Student: The target is the transcription regulator PadR N-terminal domain-containing protein from the TACK group.

Target sequence: MMFLEKISREMRERIVKGFLDIAIMAKLREGNPMSGYDVIAFVHEEFGILLSSGTVYSVLYSMERNGLVRGMWTKRKRVYKLTGRGEEIIKAVLNLIEEIQKTVKLLIGSK

Starting binder: MSEEKLQKILDVFRDVIKKHKVKDVDFDKFSKDFLKNVGGIKYKEDFLDLFSFLFKLATGKSADKYLDEIYDKLKKVFK

The two are predicted to dock like this:
């Protein structure tokens, strides 16, 4: 139904935005540095969500401030790669996937 | 980032596009897309990524051949 599809898309967008730093770190573990545009393209291709540059760069700058990624200049654009601390954090988060799922279920009142 | 600085950056983008007579650019839409996407960006190098994004949105083409000129002009805006 179009109503349920709308709700599903809105929830997917909320989840993607709320976990954007984690999603970026998970993708960066694959080894390829990304610009903000590369993040926009990745999120659109994987989730069908088109994020603004402002949203993406705000998250990237916060991640850089927190030592999770490092920005560097390459071939006329700035790209981001995972730091050692960022690697440790995303590894820990991935080991907690079941706990994250349980937390979401409790939050919305499901077992 | 001040509105004056954002306008200067937008002017750099549009001026380079106009200087090189890039075909089929809707400058009203380009300006709206700039304002929609510029929030939170701080570093001149990240504005190069924004330019490439907006240029591809407007033309379907890579901005690579304009990026050195954009960067040189942005240095003046960012000092």
């Amino acid at each position: 139904m179009m109503f349920l599809e709308k709700i599903s898309r809105e929830m997917r967008e909320r989840i993607v935005k709320g976990f954007l730093d984690i999603a970026i770190m998970a993708k960066l573990r694959e080894g390829n540095p990304m610009s903000g545009y590369d993040v926009i393209a990745f999120v659109h291709e994987e989730f069908g969500i088109l994020l603004s540059s402002g949203t993406v760069y705000s998250v990237l700058y916060s991640m850089e401030r927190n030592g999770l990624v490092r920005g560097m200049w390459t071939k006329r654009k700035r790209v981001y790669k995972l730091t050692g601390r960022g690697e440790e954090i995303i590894k820990a988060v991935l080991n907690l996937i079941e706990e994250i799922q349980k937390t979401v279920k409790l939050l919305i009142g499901s077992k | 980032m001040s509105e004056e600085k954002l306008q200067k950056i937008l002017d750099v983008f549009r001026d380079v596009i106009k200087k090189h007579k890039v075909k089929d650019v809707d400058f009203d839409k380009f300006s709206k897309d700039f304002l929609k996407n510029v929030g939170g960006i701080k570093y001149k190098e990240d504005f190069l990524d924004l330019f490439s994004f907006l240029f591809k949105l407007a033309t379907g083409k890579s901005a690579d051949k304009y990026l050195d000129e954009i960067y040189d002009k942005l240095k003046k805006v960012f000092k």

Tutor: Every structure, and every gain, loss or tie discussed here, is a computational estimate rather than a measurement.

Student: Would the N37Y+D49Y+D68W+Y71F mutant be a stronger or a weaker candidate for binding the target?

Tutor: Weaker, the prediction says. These swaps leave aromatic side chains at positions in binder helices 2, 3 and 4 and remove two negative charges. Neither the starting binder nor the mutant settles convincingly on the target, so there are no contacts to explain the drop. The parent sequence, meaning the best design so far, is still the starting one.

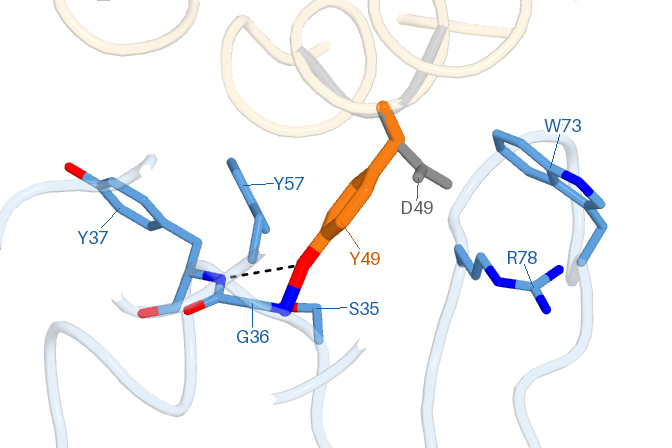
D49Y near target S35, Y37 and Y57, with the old binder laid onto the new pose; the old side chain is gray, the new one orange and the target's residues blue. These views use one predicted model apiece and draw its polar contacts as dashes; the text follows the consensus of the predictions, so the two can differ.

Student: Say we engineer N37D+F53I into the binder. Gain, loss, or no real change in binding?

Tutor: A predicted gain, and a well-defined binding position emerges. Binder D37, in helix 2, rests against target S53, while binder I53, in helix 3, lies against the ring of target Y37. A small acid suits a polar patch and isoleucine suits an aromatic face, but either swap could be responsible. Both enter the parent sequence.

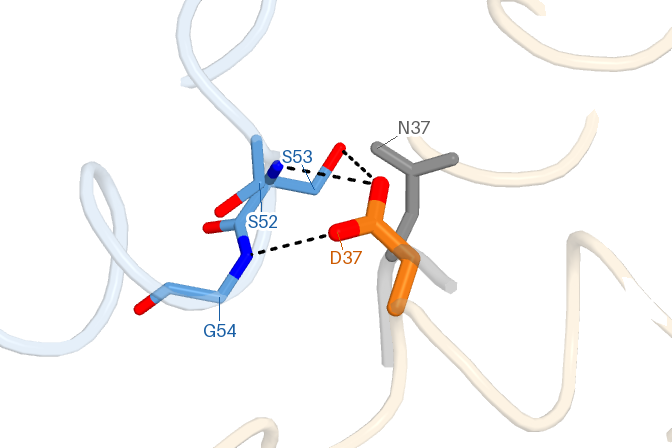
N37D beside target S52, S53 and G54.

Student: D46V: good idea or bad idea for binding?

Tutor: Bad idea; predicted binding drops sharply. Binder D46, in helix 3, sits against target Y57 and hydrogen-bonds to target Y61. Valine has no side-chain oxygen to accept that bond, and the mutant can no longer be placed reliably. I infer that this aspartate anchors the binder among the target's tyrosines, and it stays.

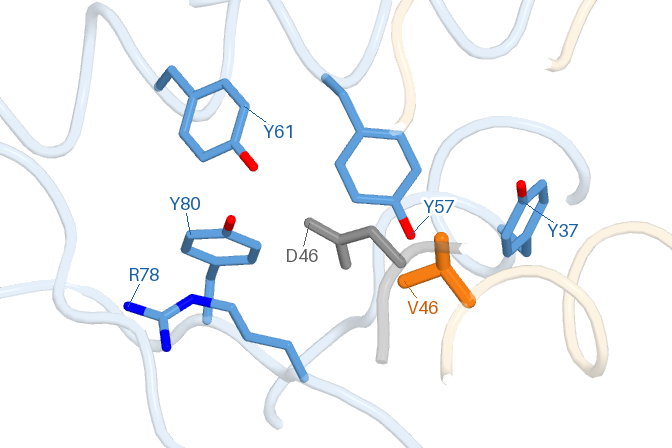
D46V among target Y57, Y61, R78 and Y80.

Student: Would I41V+K42F+L50F+S52A make a stronger or a weaker candidate?

Tutor: Weaker, going by the model. In the binder's loop, I41 leans on target Y57, and K42 lies against target Y61 and bonds to it through the backbone. In helix 3, binder L50 grazes target S53 and binder S52 meets target Y37. The mutant's placement becomes uncertain, and with so many contact positions changed, no single swap can be blamed. None is kept.

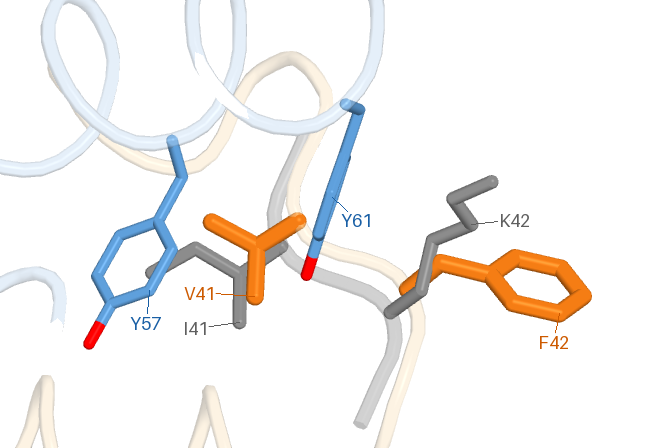
K42F and I41V beside target Y57 and Y61.

Student: Suppose we build in F27W+V38A+L48V+D64E. Gain, loss, or no real change?

Tutor: A computed gain. Binder positions 27 and 38, in helix 2, make no lasting contact with the target before or after. In helix 3, V48 only brushes target R76, where leucine sits more snugly. In helix 4, E64 preserves the aspartate's salt bridge to that arginine.

Elsewhere, binder D37 now meets target G54, binder D46 gains a hydrogen bond to target Y80, and binder D49 settles against target Y57. The whole binder may be seating better, though no one swap earns the credit. All join the parent sequence.

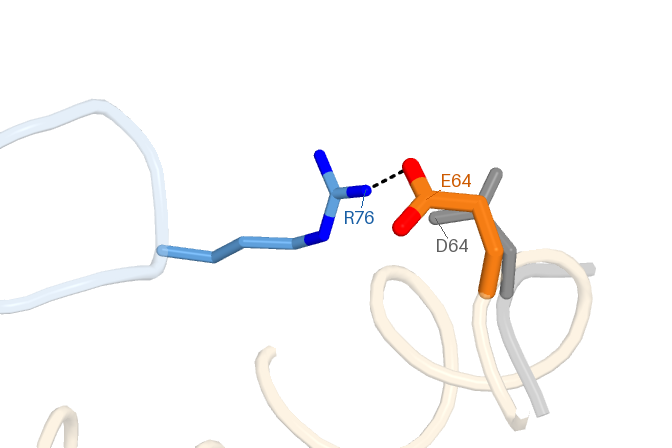
D64E next to target R76.

Student: Is I53M a good idea or a bad idea for binding?

Tutor: Bad idea; the modelled affinity falls. Methionine touches target Y37 and I40 just as isoleucine does, but binder D37 loses a hydrogen bond to target S53, and binder D68 loses a salt bridge to target K75. Perhaps the longer, more flexible side chain shifts how the binder sits. Isoleucine stays.

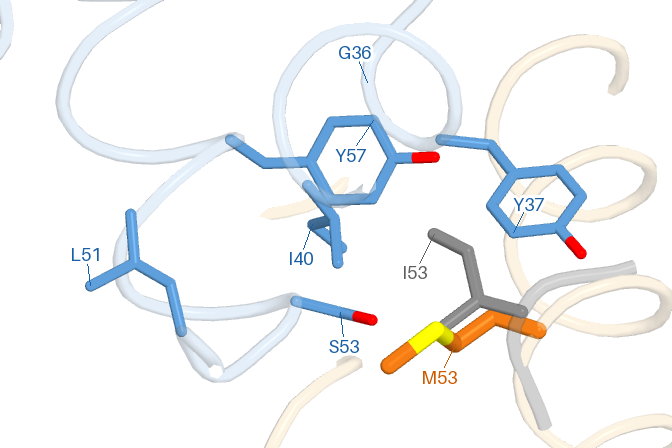
I53M near target Y37, I40 and S53.

Student: Would G40A+S52A be a stronger or a weaker candidate?

Tutor: Stronger, by prediction. At the end of binder helix 2, G40 just reaches target Y61, while alanine also skims target G54 and S58. Binder position 52 stays against target Y37 without its hydroxyl. Alanine favors helices and offers a small nonpolar surface, which could help at either site.

There are apparent costs: binder D37 gives up a hydrogen bond to target S53, binder D49 eases off target Y57, and binder K42 comes near the like-charged target R65. The contacts therefore explain the gain only partly. Both swaps carry forward.

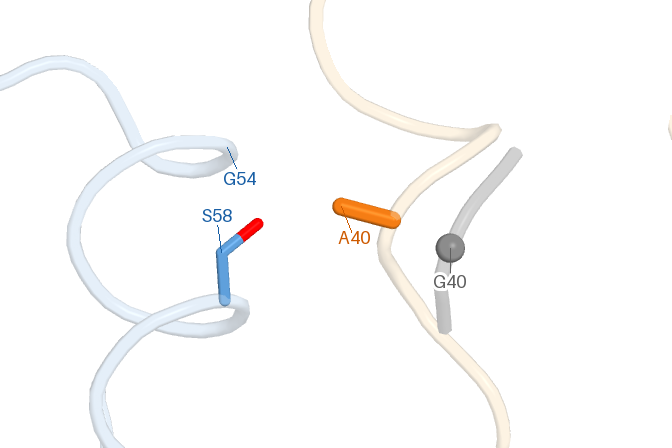
G40A beside target G54 and S58.

Student: Say we introduce E45L. Gain, loss, or no real change in binding?

Tutor: An expected loss. Binder E45, in helix 3, lies against target W73, R76, K77 and R78 and hydrogen-bonds to W73. Leucine covers the same residues but lacks both that bond and a charge to complement this basic patch, which probably matters. Binder D37 also loses its bond to the backbone of target S53. New contacts from binder D46 to target R78 and from binder D49 to target Y57 do not compensate, so glutamate stays.

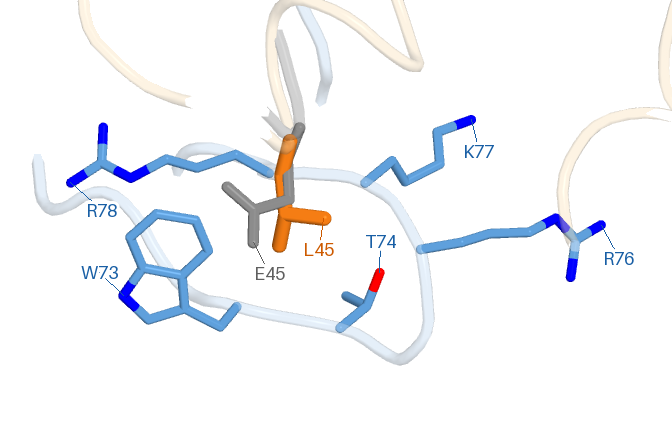
E45L against target W73, R76, K77 and R78.

Student: What about L6I, good idea or bad idea?

Tutor: Good idea; predicted affinity rises. Position 6 is in binder helix 1, and neither side chain keeps any contact with the target. Binder K42 no longer sits close to target R65, which may ease repulsion, but the contacts do not show how this swap would cause that. I6 goes into the parent sequence.

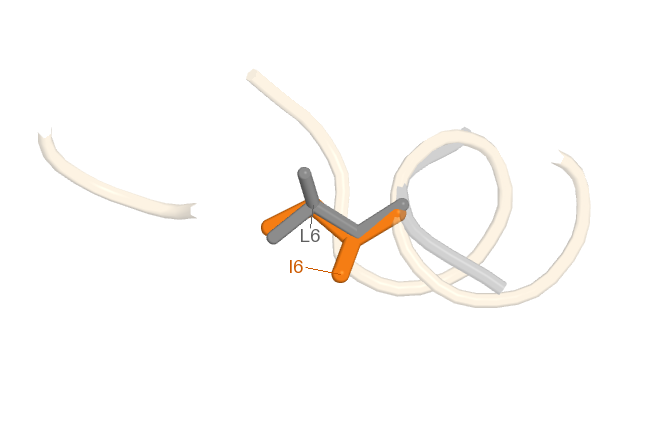
L6I, with no target residue close enough to draw.

Student: Would the K73G mutant be a stronger or a weaker candidate?

Tutor: Neither; it comes out about equivalent in the prediction. Binder position 73, in helix 4, does not engage the target as either lysine or glycine. Glycine can loosen a helix, but no clear penalty appears here. The parent sequence keeps its lysine.

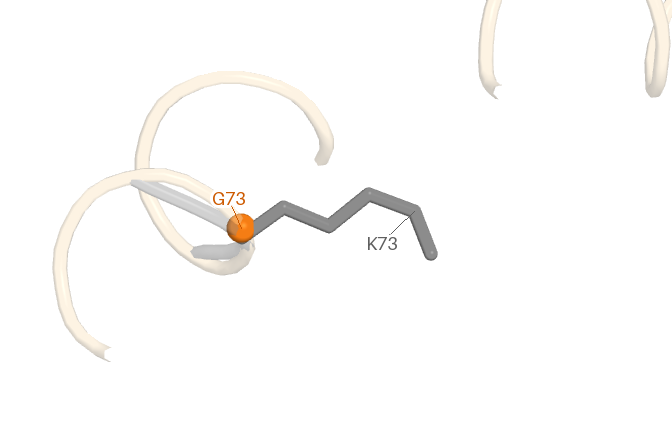
K73G, with no target residue near enough to show.

Student: If we put in K42E+E64F, is that a gain, a loss, or no real change?

Tutor: A loss, as modelled. In the binder's loop, E42 still lies against target Y61 and keeps the backbone hydrogen bond, which needs no particular side chain. In helix 4, F64 only grazes target R76, where glutamate forms a salt bridge. Losing that pairing is a plausible cause, though the charge reversal at 42 may contribute. Neither swap is retained.

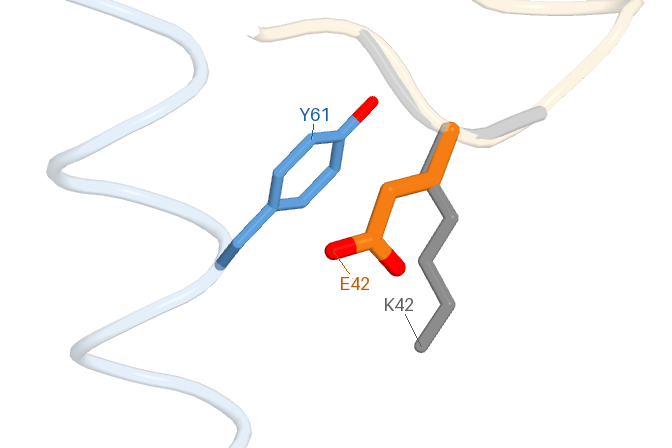
K42E beside target Y61.

Student: E45Y: good idea or bad idea for binding?

Tutor: Bad idea; computed binding falls steeply. Binder Y45 still touches target W73 and R78, but it loses glutamate's hydrogen bond to W73 and its contacts with target R76 and K77. As with leucine, a neutral side chain seems a poor match for this positive patch. E45 remains.

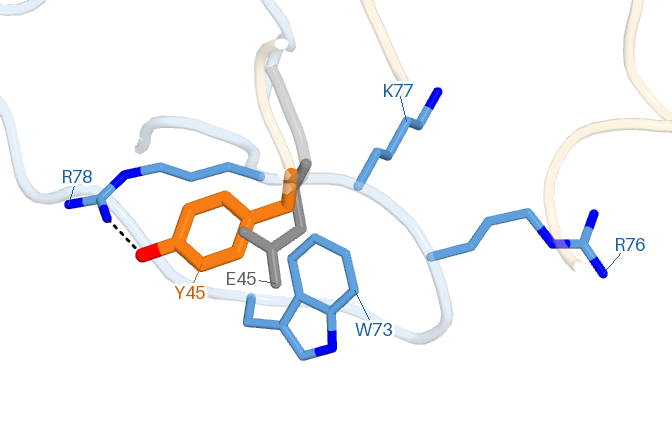
E45Y near target W73, R76, K77 and R78.

Student: Would L50F alone make a stronger or a weaker candidate?

Tutor: Stronger, the model suggests. In binder helix 3, leucine hardly reaches target S53, whereas phenylalanine rests against it. Binder D46 also gains a backbone hydrogen bond to target Y57. The larger ring probably fills spare room at the interface. This swap also appears in the earlier group with I41V, on a different parent, so a group's result need not hold for each member. F50 joins the parent sequence.

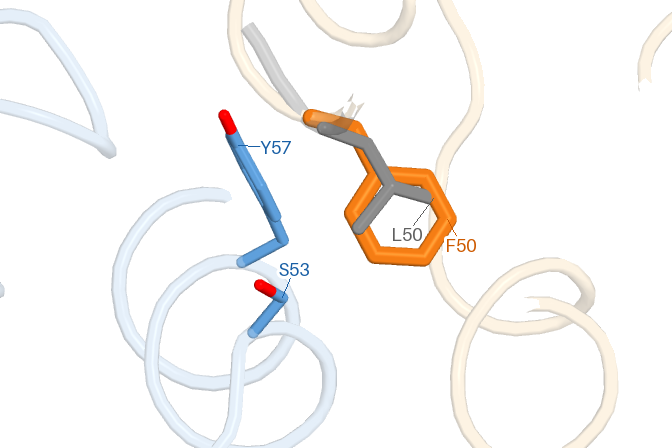
L50F beside target S53 and Y57.

Student: Say we engineer E45Y into this updated parent sequence. Gain, loss, or no real change?

Tutor: A predicted loss, though less severe than before. This time binder Y45 keeps contact with target W73, R76, K77 and R78, and binder D68 comes to lie against R76. The hydrogen bond to W73 and the negative charge are still missing. Every replacement at 45 shares those deficits, suggesting that covering the patch is not enough. Glutamate stays.

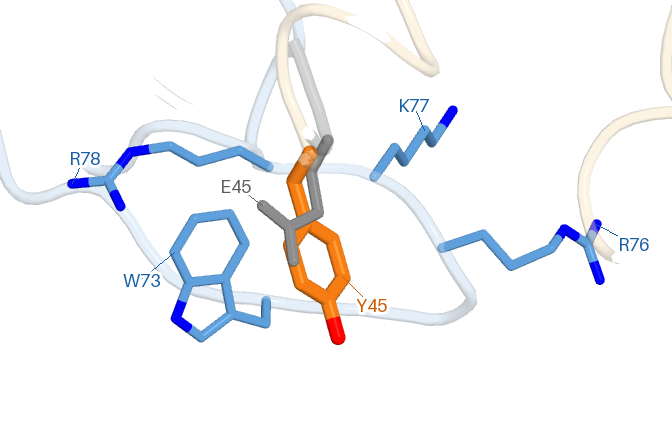
E45Y in the F50 binder, near target W73, R76, K77 and R78.

Student: Is K42V+D46L+F50I+L67Q a good idea or a bad idea?

Tutor: Bad idea; expected binding drops heavily, and the mutant has no dependable position on the target. In the parent sequence, binder K42 meets target Y61, binder F50 meets target S53, and binder L67 lies along target R76. Binder D46 hydrogen-bonds to target Y61 and Y80, and through its backbone to Y57. Given D46V, a hydrophobic residue at 46 is the leading suspect, but it is not isolated here. All these swaps are dropped.

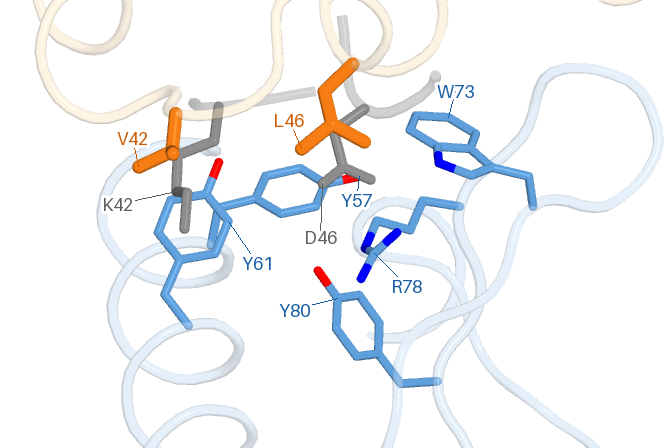
D46L and K42V near target Y57, Y61, R78 and Y80.

Student: Would D37Q be a stronger or a weaker candidate?

Tutor: Weaker, according to the prediction. Binder D37 nestles against target S53 and G54 and hydrogen-bonds to their backbone. Glutamine keeps those bonds, but its other contacts shift to target S52 and S53. This is the start of a target helix, where exposed backbone NH groups often favor a negative charge, so the short acid may fit better than a longer, neutral amide. D37 stays.

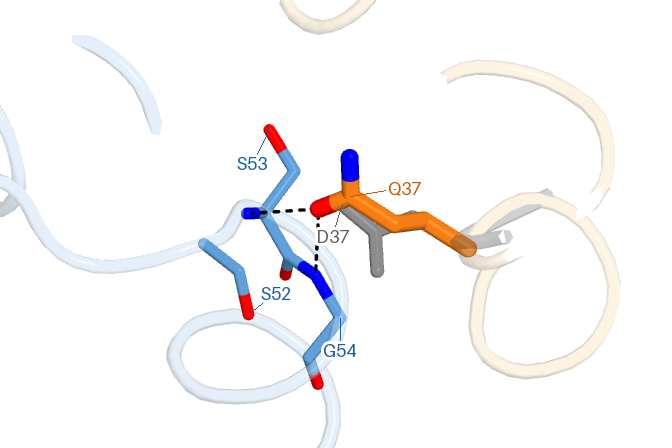
D37Q beside target S52, S53 and G54.

Student: Suppose we make D37L+D49L. Gain, loss, or no real change in binding?

Tutor: A large predicted loss, with no trustworthy placement left. Binder D37 bonds to the backbone of target S53 and G54. Binder D49, in helix 3, lies against target Y37 and hydrogen-bonds to target S35 and Y57 and to the backbone of G36 and Y37. Leucine side chains can make none of these bonds, which likely explains the drop, although each swap's share is unknown. Both aspartates stay.

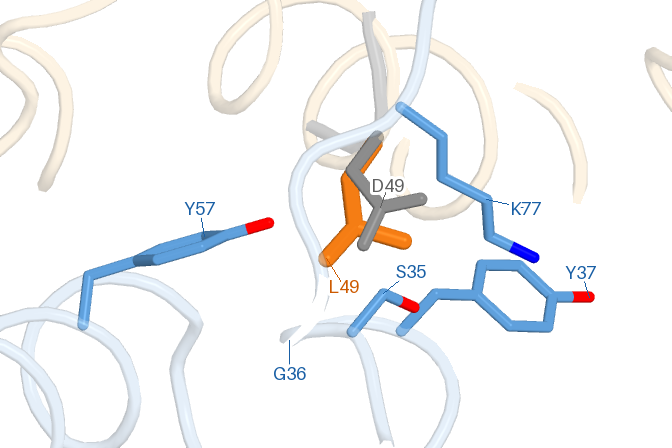
D49L near target S35, G36, Y37 and Y57, with the mutant laid onto the earlier design's pose.

Student: Which design comes out best overall?

Tutor: The current parent sequence, carrying L6I+F27W+N37D+V38A+G40A+L48V+L50F+S52A+F53I+D64E. It is predicted to bind far better than the start, with a confidently modelled interface.

Final binder: MSEEKIQKILDVFRDVIKKHKVKDVDWDKFSKDFLKDAGAIKYKEDFVDFFAILFKLATGKSAEKYLDEIYDKLKKVFK

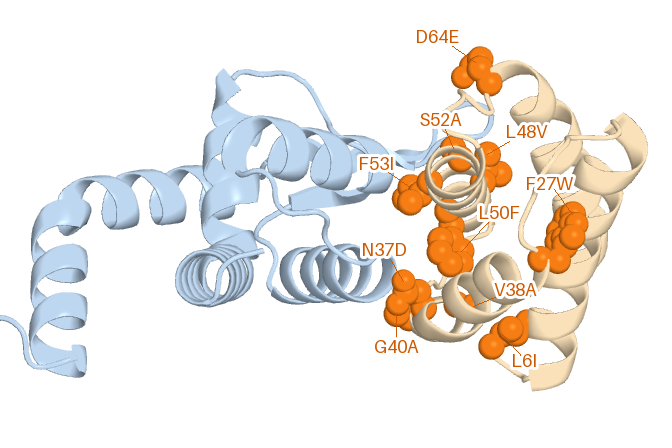
The whole final complex, with the target pale blue, the binder pale orange and the side chains that differ from the start as orange spheres.

Student: What does this target want from a binder?

Tutor: The predictions favor well-placed acids with close nonpolar contacts around them. Binder D46 bonds to the target's tyrosines Y57, Y61 and Y80, and binder E45 bonds to target W73 beside the basic R76, K77 and R78. Binder D37 engages the backbone of target S53 and G54. Single swaps support all three positions. Binder D49, at target S35 to Y37, and binder E64, paired with target R76, also appear to need acids, though that evidence comes from combined swaps.

Around them, the models prefer phenylalanine to leucine at binder 50, against target S53, and isoleucine to methionine at binder 53, against target Y37 and I40. Small alanines fit at binder 40 and 52. The binder's I41, K42 and Y43 loop covers target Y57 and Y61, its L57 meets target L50, and its L67, D68 and Y71 gather around target R76, though none of these is tested alone.

Above all, the predictions argue against trading the interface acids for hydrophobic or aromatic residues, or replacing D37 with a longer amide. Even a side chain that touches the same target residues can fare worse when the charge or hydrogen bond is gone.